Scientist: This site on a bacterial OmpR/PhoB-type domain-containing protein sets exposed hydrophobic side chains beside arginines and lysines. How does an antibody cover the greasy part while accommodating the charges?

The target sequence is MNGREVKLTRKEFDLLADLLRNRGRVQRRERLLQRVWGYEYPGETRTVDVHVRRLRKKLGPPADDWIETVVGVGYRVRAGD

The starting antibody Fv is VH: EVQLLESGGGLVQPGGSLRLSCAASGFTFSEYNMMWVRQAPGKGLEWVSGISFNGGITVYADSVKGRFTISRDNSKNTLYLQMNSLRAEDTAVYYCAYTSFLGGQYVGFGIWGQGTMVTVSS VL: DIQMTQSPSTLSASVGDRVTITCRASQSVGSDLAWYQQKPGKAPKLLIYKASSLQSGVPSRFSGSGSGTEFTLTISSLQPDDFATYYCQQYDDSWTFGQGTKVEIK

Here is the predicted structure of the unmutated complex.
């Protein structure tokens, strides 16, 4: 995320950009699904979890710690990192 | 009026370098993800690179990875593409574009510049 | 990578004709598909996004349909301004364009 070159899919790029746009604020899985996949997407919110896991793997340390899981709610990118 | 204006194209030898600029006006540039798309003469469109609204995330097509660097300066409302190790196959018109993200949905490349021509030839 | 194949490559039509262009993806892209119009010497113009949503300012004679791997762009009554090249673009996992369909006057 420091301009680091990483091979991201469109969904991964949009998901990460959306979390960054809302940096510091918890984003509910349902909202992330709607904003990145669309409100007519029939899939389940675990699709978000799969993509976050892929992002963490692709970004690696220390960047993979920037995306925090908020148990039972969703995800956020840390403020101040 | 929303406008994107590319500049910096020209003739360059193989192995050379060139830096493209895309000047934005008429919208809040810092809120939009930006893209470069190219079109070889007489050919179709090819996505080249993308950058997030704040510059923190960059993505590249395999054909340019390691040779091209996308960047932006939000204080100057300008998108850049640094092209190194240029090859004949990089010859194309280069467009900048932004994604129109309305209502929480991806809406494609909604606004395009007019393009700048890059020719890589001996 | 997902490949996008358009048909036909070139189409001759008269003003007033109903025109249909097909776009096929090598694997499902859901509804993550856009259509663009490009005239010679000009930048592409977005017509349709999310397979069937009409971009603001685009005439209602344009429509899109399909999901998964097969999509169509339809012009219900061709106008002189519609002679151009049309591109589909998937944006499910990357940003890949079809090779284009040129619509020419008969």
């Amino acid at each position: 995320m420091n301009g680091r070159e990483v091979k991201l899919t469109r969904k991964e790029f949009d998901l990460l950009a959306d979390l960054l746009r809302n940096r510091g604020r918890v984003q509910r899985r349902e909202r992330l699904l709607q904003r990145v996949w669309g409100y007519e997407y029939p899939g389940e919110t675990r699709t978000v979890d799969v993509h976050v896991r892929r992002l963490r793997k692709k970004l690696g340390p220390p960047a993979d710690d920037w995306i925090e899981t908020v148990v039972g709610v969703g995800y956020r990118v840390r403020a101040g990192d | 009026e929303v406008q994107l204006l590319e500049s910096g194209g020209g003739l360059v030898q193989p192995g050379g370098s060139l830096r493209l600029s895309c000047a934005a006006s008429g919208f809040t540039f810092s809120e939009y993800n930006m893209m470069w798309v190219r079109q070889a003469p007489g050919k179709g469109l090819e996505w080249v690179s993308g950058i997030s609204f704040n510059g923190g995330i960059t993505v590249y097509a395999d054909s340019v990875k390691g040779r091209f660097t996308i960047s932006r300066d939000n204080s100057k409302n300008t998108l850049y593409l640094q092209m190194n190790s240029l090859r004949a196959e990089d010859t194309a018109v280069y467009y900048c574009a932004y994604t129109s993200f309305l209502g929480g949905q991806y809406v494609g490349f909604g606004i395009w510049g007019q393009g700048t021509m890059v020719t890589v030839s001996s | 990578d997902i490949q996008m194949t358009q048909s036909p490559s070139t189409l001759s039509a008269s003003v007033g004709d109903r025109v249909t262009i097909t776009c096929r993806a090598s694997q499902s892209v859901g509804s993550d598909l856009a259509w663009y119009q490009q005239k010679p010497g000009k930048a592409p113009k977005l017509l349709i996004y999310k397979a069937s949503s009409l971009q603001s300012g685009v005439p209602s004679r344009f429509s899109g349909s399909g999901s998964g791997t097969e999509f169509t762009l339809t012009i219900s009554s061709l106008q002189p301004d519609d002679f151009a090249t049309y591109y589909c673009q998937q944006y499910d996992d990357s940003w890949t364009f079809g090779q284009g369909t040129k619509v020419e006057i008969k």

Colleague: We have only predictions to go on. Nothing is measured in a lab, and both the structures and the call on each effect come from a computer model. Numbering is sequential along each chain. Antibody residues carry HC or LC, for heavy or light chain, and unprefixed residues are the target's.

Scientist: The first mutant combines HC E31D in CDR-H1 with HC G56I in CDR-H2. The glutamate makes a backbone hydrogen bond with R21, and the glycine just grazes M1, N2 and G3. What happens?

Colleague: It is predicted to bind better and becomes the working design. HC D31 keeps the hydrogen bond, while HC I56 rests against L20 and W66 and bonds to R4, backbone to backbone. Added hydrophobic contact is a plausible reason, though neither mutation is tested alone.

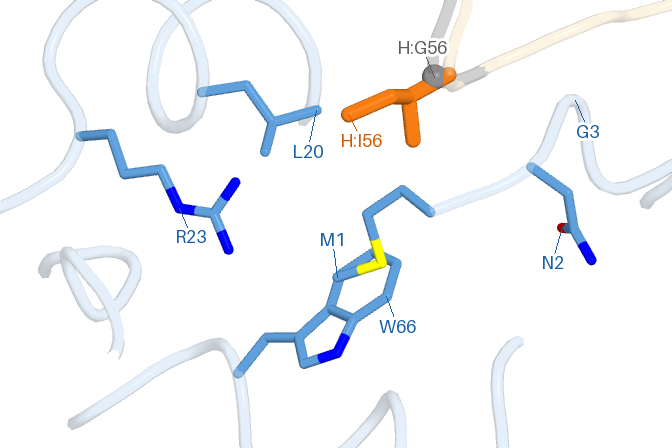
HC G56I near M1, G3, L20 and W66, with the old side chain in gray, the new one in orange and the target's residues in blue. Here and below, any dashes link polar atoms that lie close in one sampled model; the discussion ignores those that don't recur across predictions.

Scientist: HC N33, in CDR-H1, lies against F13. What does HC N33Q do?

Colleague: It ranks far lower, and the model cannot place the antibody with confidence. Glutamine keeps the amide but is longer, so the fit beside F13 may be tight.

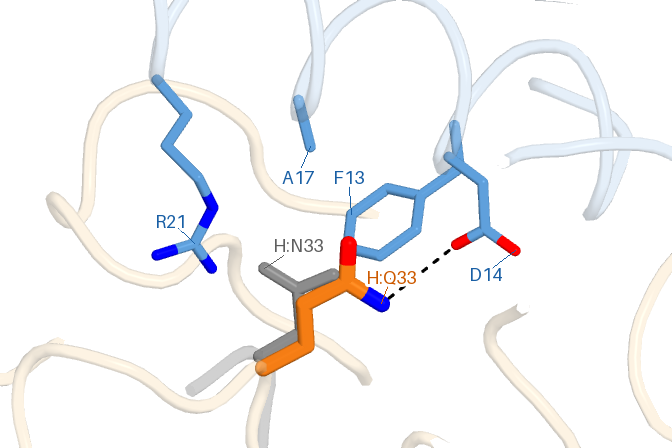
HC N33Q with the target's F13, D14 and A17.

Scientist: What about HC N54F with LC Y91P? The CDR-H2 asparagine only brushes L20. The CDR-L3 tyrosine lies against R10 and makes a backbone hydrogen bond with it.

Colleague: The calculation strongly disfavors the pair and gives no reliable complex. Proline removes a ring and restricts the backbone, which could disturb the loop holding R10, but the phenylalanine may share the blame.

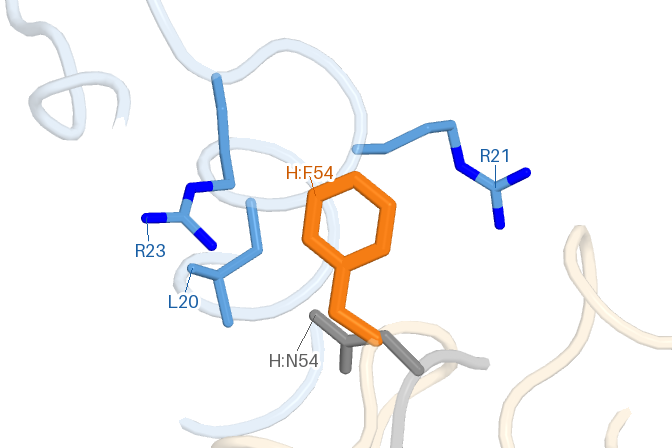
HC N54F with the target's L20, R21 and R23.

Scientist: HC Q105, in CDR-H3, touches G38. How does HC Q105P fare?

Colleague: It is predicted to boost binding and joins the working design. The proline still touches G38, so the contacts don't explain the gain. It may stiffen the loop in a useful shape.

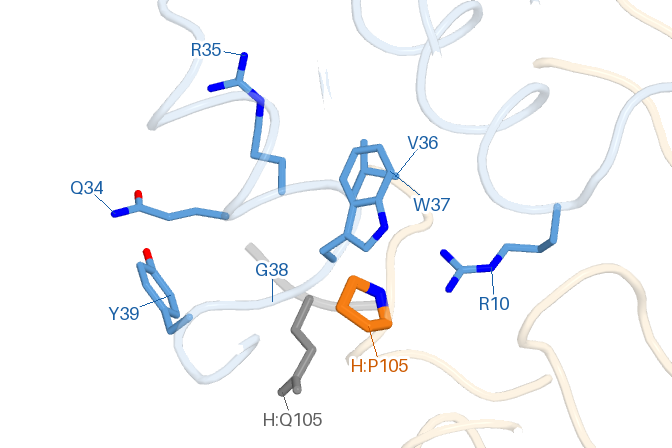
HC Q105P with the target's R35, V36, W37 and G38.

Scientist: Take HC I56R with HC G104Y. The isoleucine meets L20 and W66, and the CDR-H3 glycine hardly reaches R35.

Colleague: That mutant is predicted to bind much worse. HC R56 still touches W66, but it leaves L20 and brings a positive charge close to R23. HC Y104 merely skims R31, Q34, R35 and Y39. Repulsion is a likely cost, although the tyrosine could contribute.

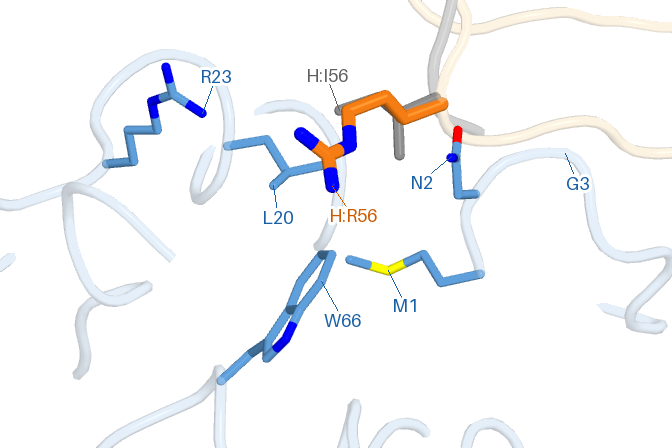
HC I56R with the target's L20, R23 and W66.

Scientist: LC D32, in CDR-L1, forms salt bridges with R10 and K11. LC D93, in CDR-L3, touches T9 and bonds to R10 through both backbones. What comes of LC D32A plus LC D93F?

Colleague: The ranking falls sharply, with no trustworthy binding arrangement. Removing both acids probably leaves this basic patch poorly compensated, but their effects can't be separated.

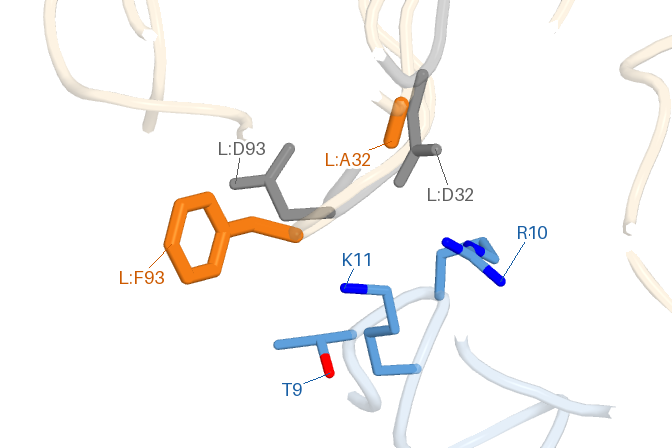
LC D32A and LC D93F with the target's T9, R10 and K11.

Scientist: Back at HC N33, against F13, what about HC N33I?

Colleague: It is predicted to diminish binding greatly, and the docking is uncertain. Since both a longer amide and a branched hydrophobe do badly, the position seems to need asparagine's particular size and polarity.

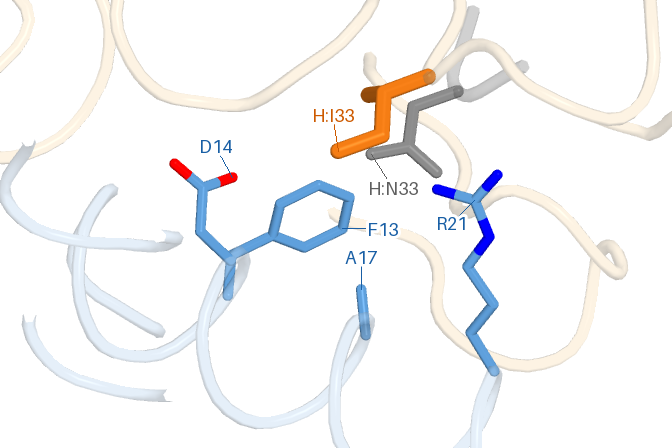
HC N33I with the target's F13, D14 and A17.

Scientist: And LC D32Y alone, replacing the acid that pairs with R10 and K11?

Colleague: It ranks far below the working design. The tyrosine lies against K11 and W37 and hydrogen bonds to the W37 backbone, but the salt bridges disappear, as does the contact of HC I56 with W66. The new contacts apparently cannot replace the charge pairing, a reading that also fits the alanine mutant.

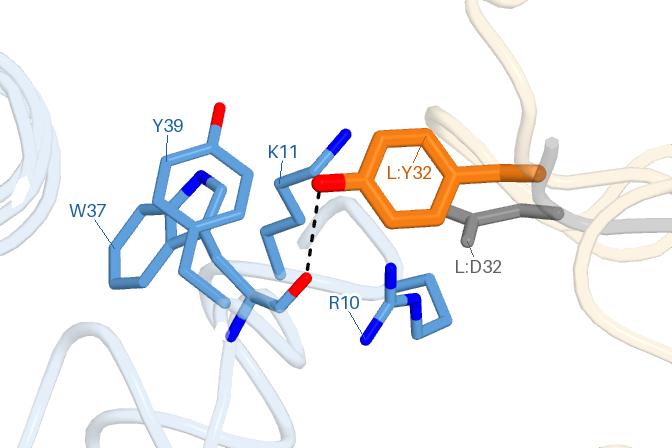
LC D32Y with the target's R10, K11 and W37.

Scientist: HC F53, in CDR-H2, covers A17, L20 and R21, while LC D93 meets T9 and the R10 backbone. How do HC F53Y and LC D93E do together?

Colleague: They are heavily disfavored by the calculation. Both keep their contacts, and the tyrosine adds hydrogen bonds to the L20 and R21 backbones, though HC I56 loses W66. The contacts don't readily explain so large a drop, and either mutation could be responsible.

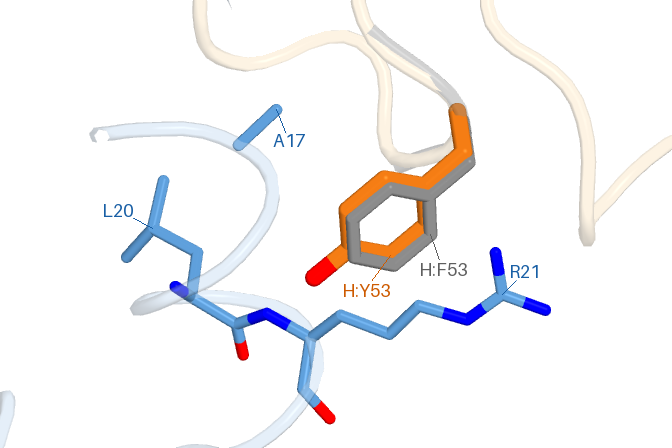
HC F53Y with the target's A17, L20 and R21.

Scientist: Suppose LC D93E, at that same contact with T9 and R10, comes with LC W95Q. The CDR-L3 tryptophan rests against R10 and F13.

Colleague: Predicted binding is much worse, and the model settles on no convincing complex. Losing a broad ring between the basic and hydrophobic patches could be costly. But LC D93E appears in both of these mutants, so it is also suspect.

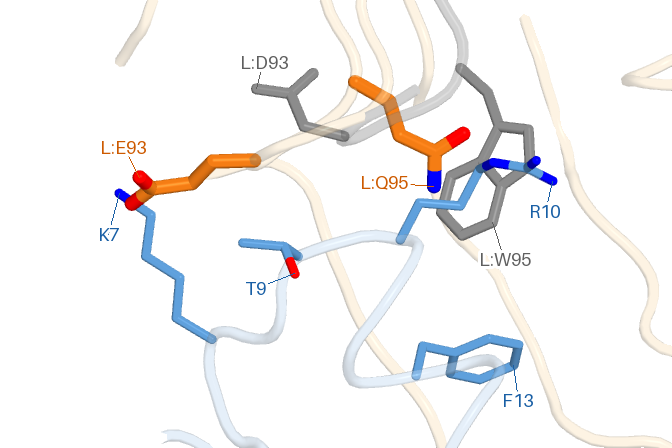
LC D93E and LC W95Q with the target's T9, R10 and F13.

Scientist: What about HC Y106F with LC Y91F? In the working design, the CDR-H3 tyrosine has no consistent target contact, and LC Y91 has its backbone hydrogen bond with R10.

Colleague: This mutant ranks higher, and both mutations are carried forward. HC F106 lies against R10 and makes a backbone hydrogen bond with D14. LC F91 retains its bond, and HC P105 gains contact with R35. Shedding the hydroxyls may let the rings sit closer to the target, though the credit belongs to the pair.

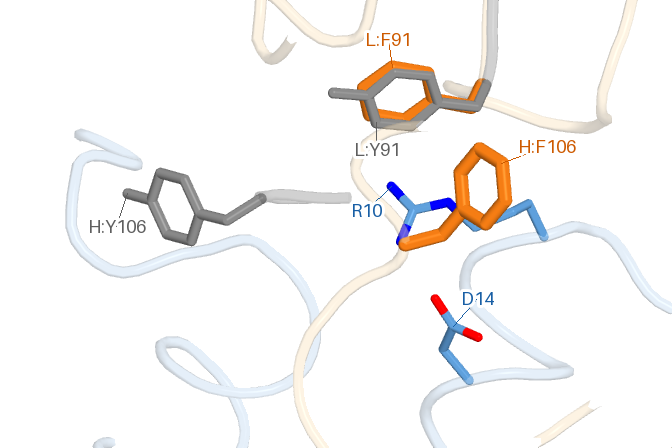
HC Y106F and LC Y91F with the target's R10 and D14, the old binder laid onto the new pose.

Scientist: HC D31 has the backbone hydrogen bond with R21, and HC G103, in CDR-H3, scarcely touches R35. What do HC D31Y and HC G103R do?

Colleague: The ranking is about the same, so neither is kept. HC Y31 preserves the bond, and HC R103 finds no lasting partner. A bond that survives with glutamate, aspartate or tyrosine suggests the side chain matters little there.

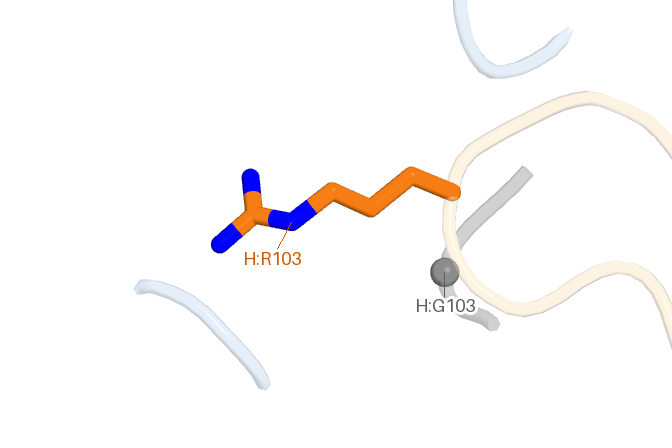
HC G103R, with the old binder laid onto the new pose and no target residue close enough to draw.

Scientist: HC I57, in CDR-H2, nestles among F13, L16, A17 and L20. LC D92, in CDR-L3, holds K11 by a salt bridge and a backbone hydrogen bond. What about HC I57Y with LC D92L?

Colleague: Together they are predicted to diminish binding severely, leaving the antibody's position in doubt. Tyrosine may crowd the hydrophobic patch, and leucine cannot pair with the lysine's charge. Either could account for it.

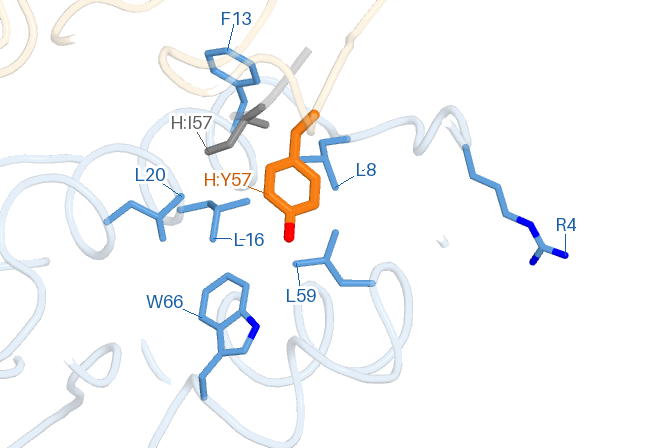
HC I57Y with the target's L8, F13, L16 and L20.

Scientist: Consider HC D31Y, at the R21 hydrogen bond, with LC W95Y, where the tryptophan touches R10 and F13.

Colleague: Predicted binding is essentially unchanged, and the working design stands. The R21 bond persists. LC Y95 keeps R10 but loses F13, and HC P105 loses a contact with V36. A smaller aromatic ring seems sufficient here, whereas the glutamine mutant had none.

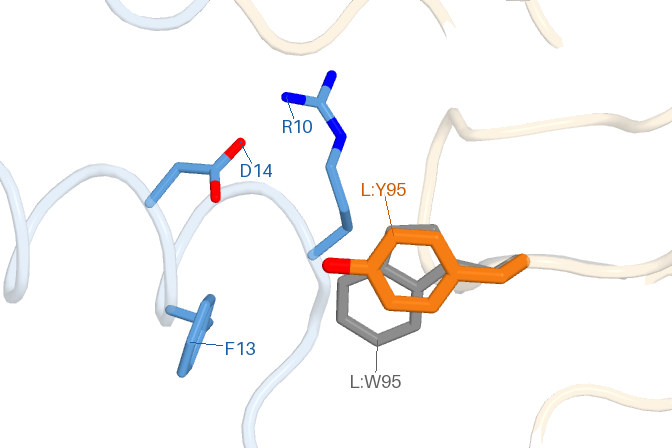
LC W95Y with the target's R10, F13 and D14.

Scientist: HC I56 now rests against L20. Does HC I56M change anything?

Colleague: It ranks about level and isn't adopted. Methionine keeps L20, reaches M1 and makes a backbone-to-backbone bond with R4. With the isoleucine and arginine mutants, this suggests that hydrophobic character matters more than exact shape.

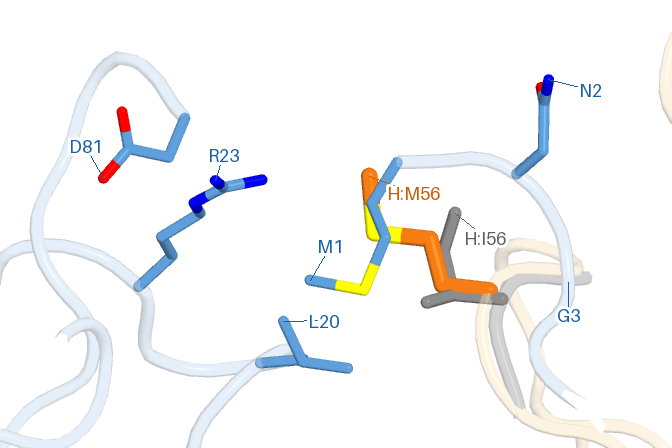
HC I56M with the target's M1, L20 and R23.

Scientist: And HC G104D, where the glycine is only just within reach of R35?

Colleague: The calculation has no real preference, so glycine stays. The aspartate grazes R35 and Y39 without forming a salt bridge. Like the earlier tyrosine, it seems too peripheral to engage the target.

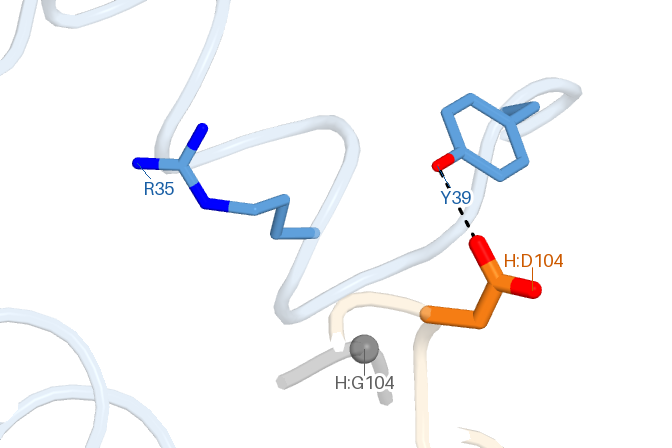
HC G104D with the target's R35 and Y39.

Scientist: In CDR-H2, HC S52 touches F13 and HC F53 covers A17, L20 and R21. How does HC S52F with HC F53L fare?

Colleague: It is predicted to bind far worse, with no dependable placement on the target. A ring may not fit where the small serine sits, and leucine may cover the helix less well, but neither change is isolated.

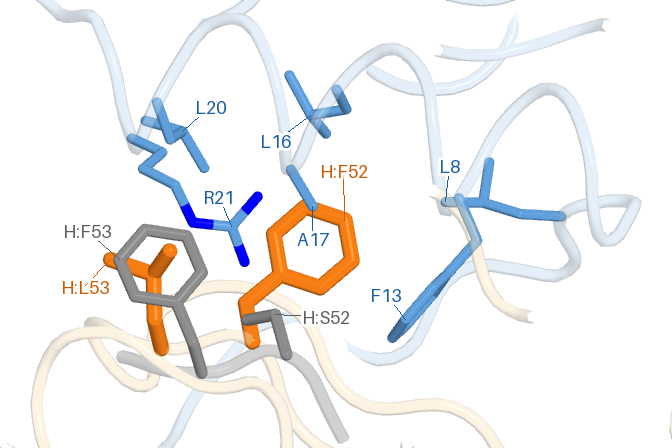
HC S52F and HC F53L with the target's F13, A17, L20 and R21.

Scientist: Which design comes out best overall?

Colleague: The one carrying HC E31D, HC G56I, HC Q105P, HC Y106F and LC Y91F. It ranks far above the start, and its interface is confidently predicted.

Its sequence is VH: EVQLLESGGGLVQPGGSLRLSCAASGFTFSDYNMMWVRQAPGKGLEWVSGISFNGIITVYADSVKGRFTISRDNSKNTLYLQMNSLRAEDTAVYYCAYTSFLGGPFVGFGIWGQGTMVTVSS VL: DIQMTQSPSTLSASVGDRVTITCRASQSVGSDLAWYQQKPGKAPKLLIYKASSLQSGVPSRFSGSGSGTEFTLTISSLQPDDFATYYCQQFDDSWTFGQGTKVEIK

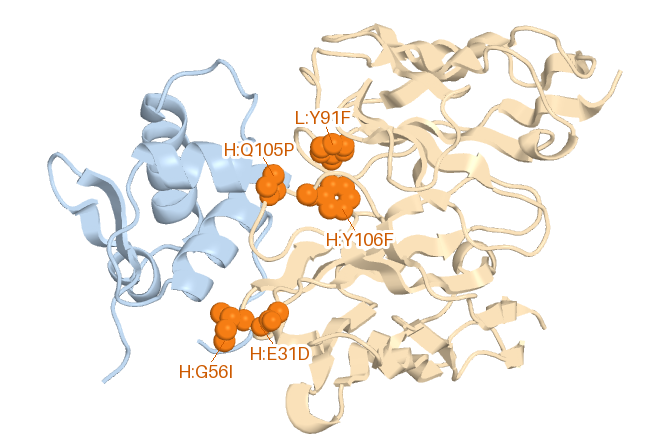
The whole final complex, with the target in pale blue, the binder in pale orange and side chains that differ from the start as orange spheres.

Scientist: So what does this target want from a binder?

Colleague: The predictions favor a snug cover over F13, L16, A17 and L20, with HC F53 and HC I57 supplying hydrophobic contact and isoleucine or methionine at HC 56. Beside F13, they favor keeping the compact HC N33 and, less certainly, HC S52.

At R10 and K11, they favor acids, most clearly LC D32, with LC D92 and LC D93 supported only by paired mutations. Aromatic rings suit the surroundings of R10: phenylalanine at HC 106 and LC 91, and tryptophan or tyrosine at LC 95. Proline is favored at HC 105, against R35, V36 and G38, while HC 31 appears tolerant.

They argue against enlarging HC N33, stripping acids from the basic patch and, more tentatively, putting positive charge near R23 or proline at LC 91. Extra hydrogen bonds alone are no assurance of better predicted binding.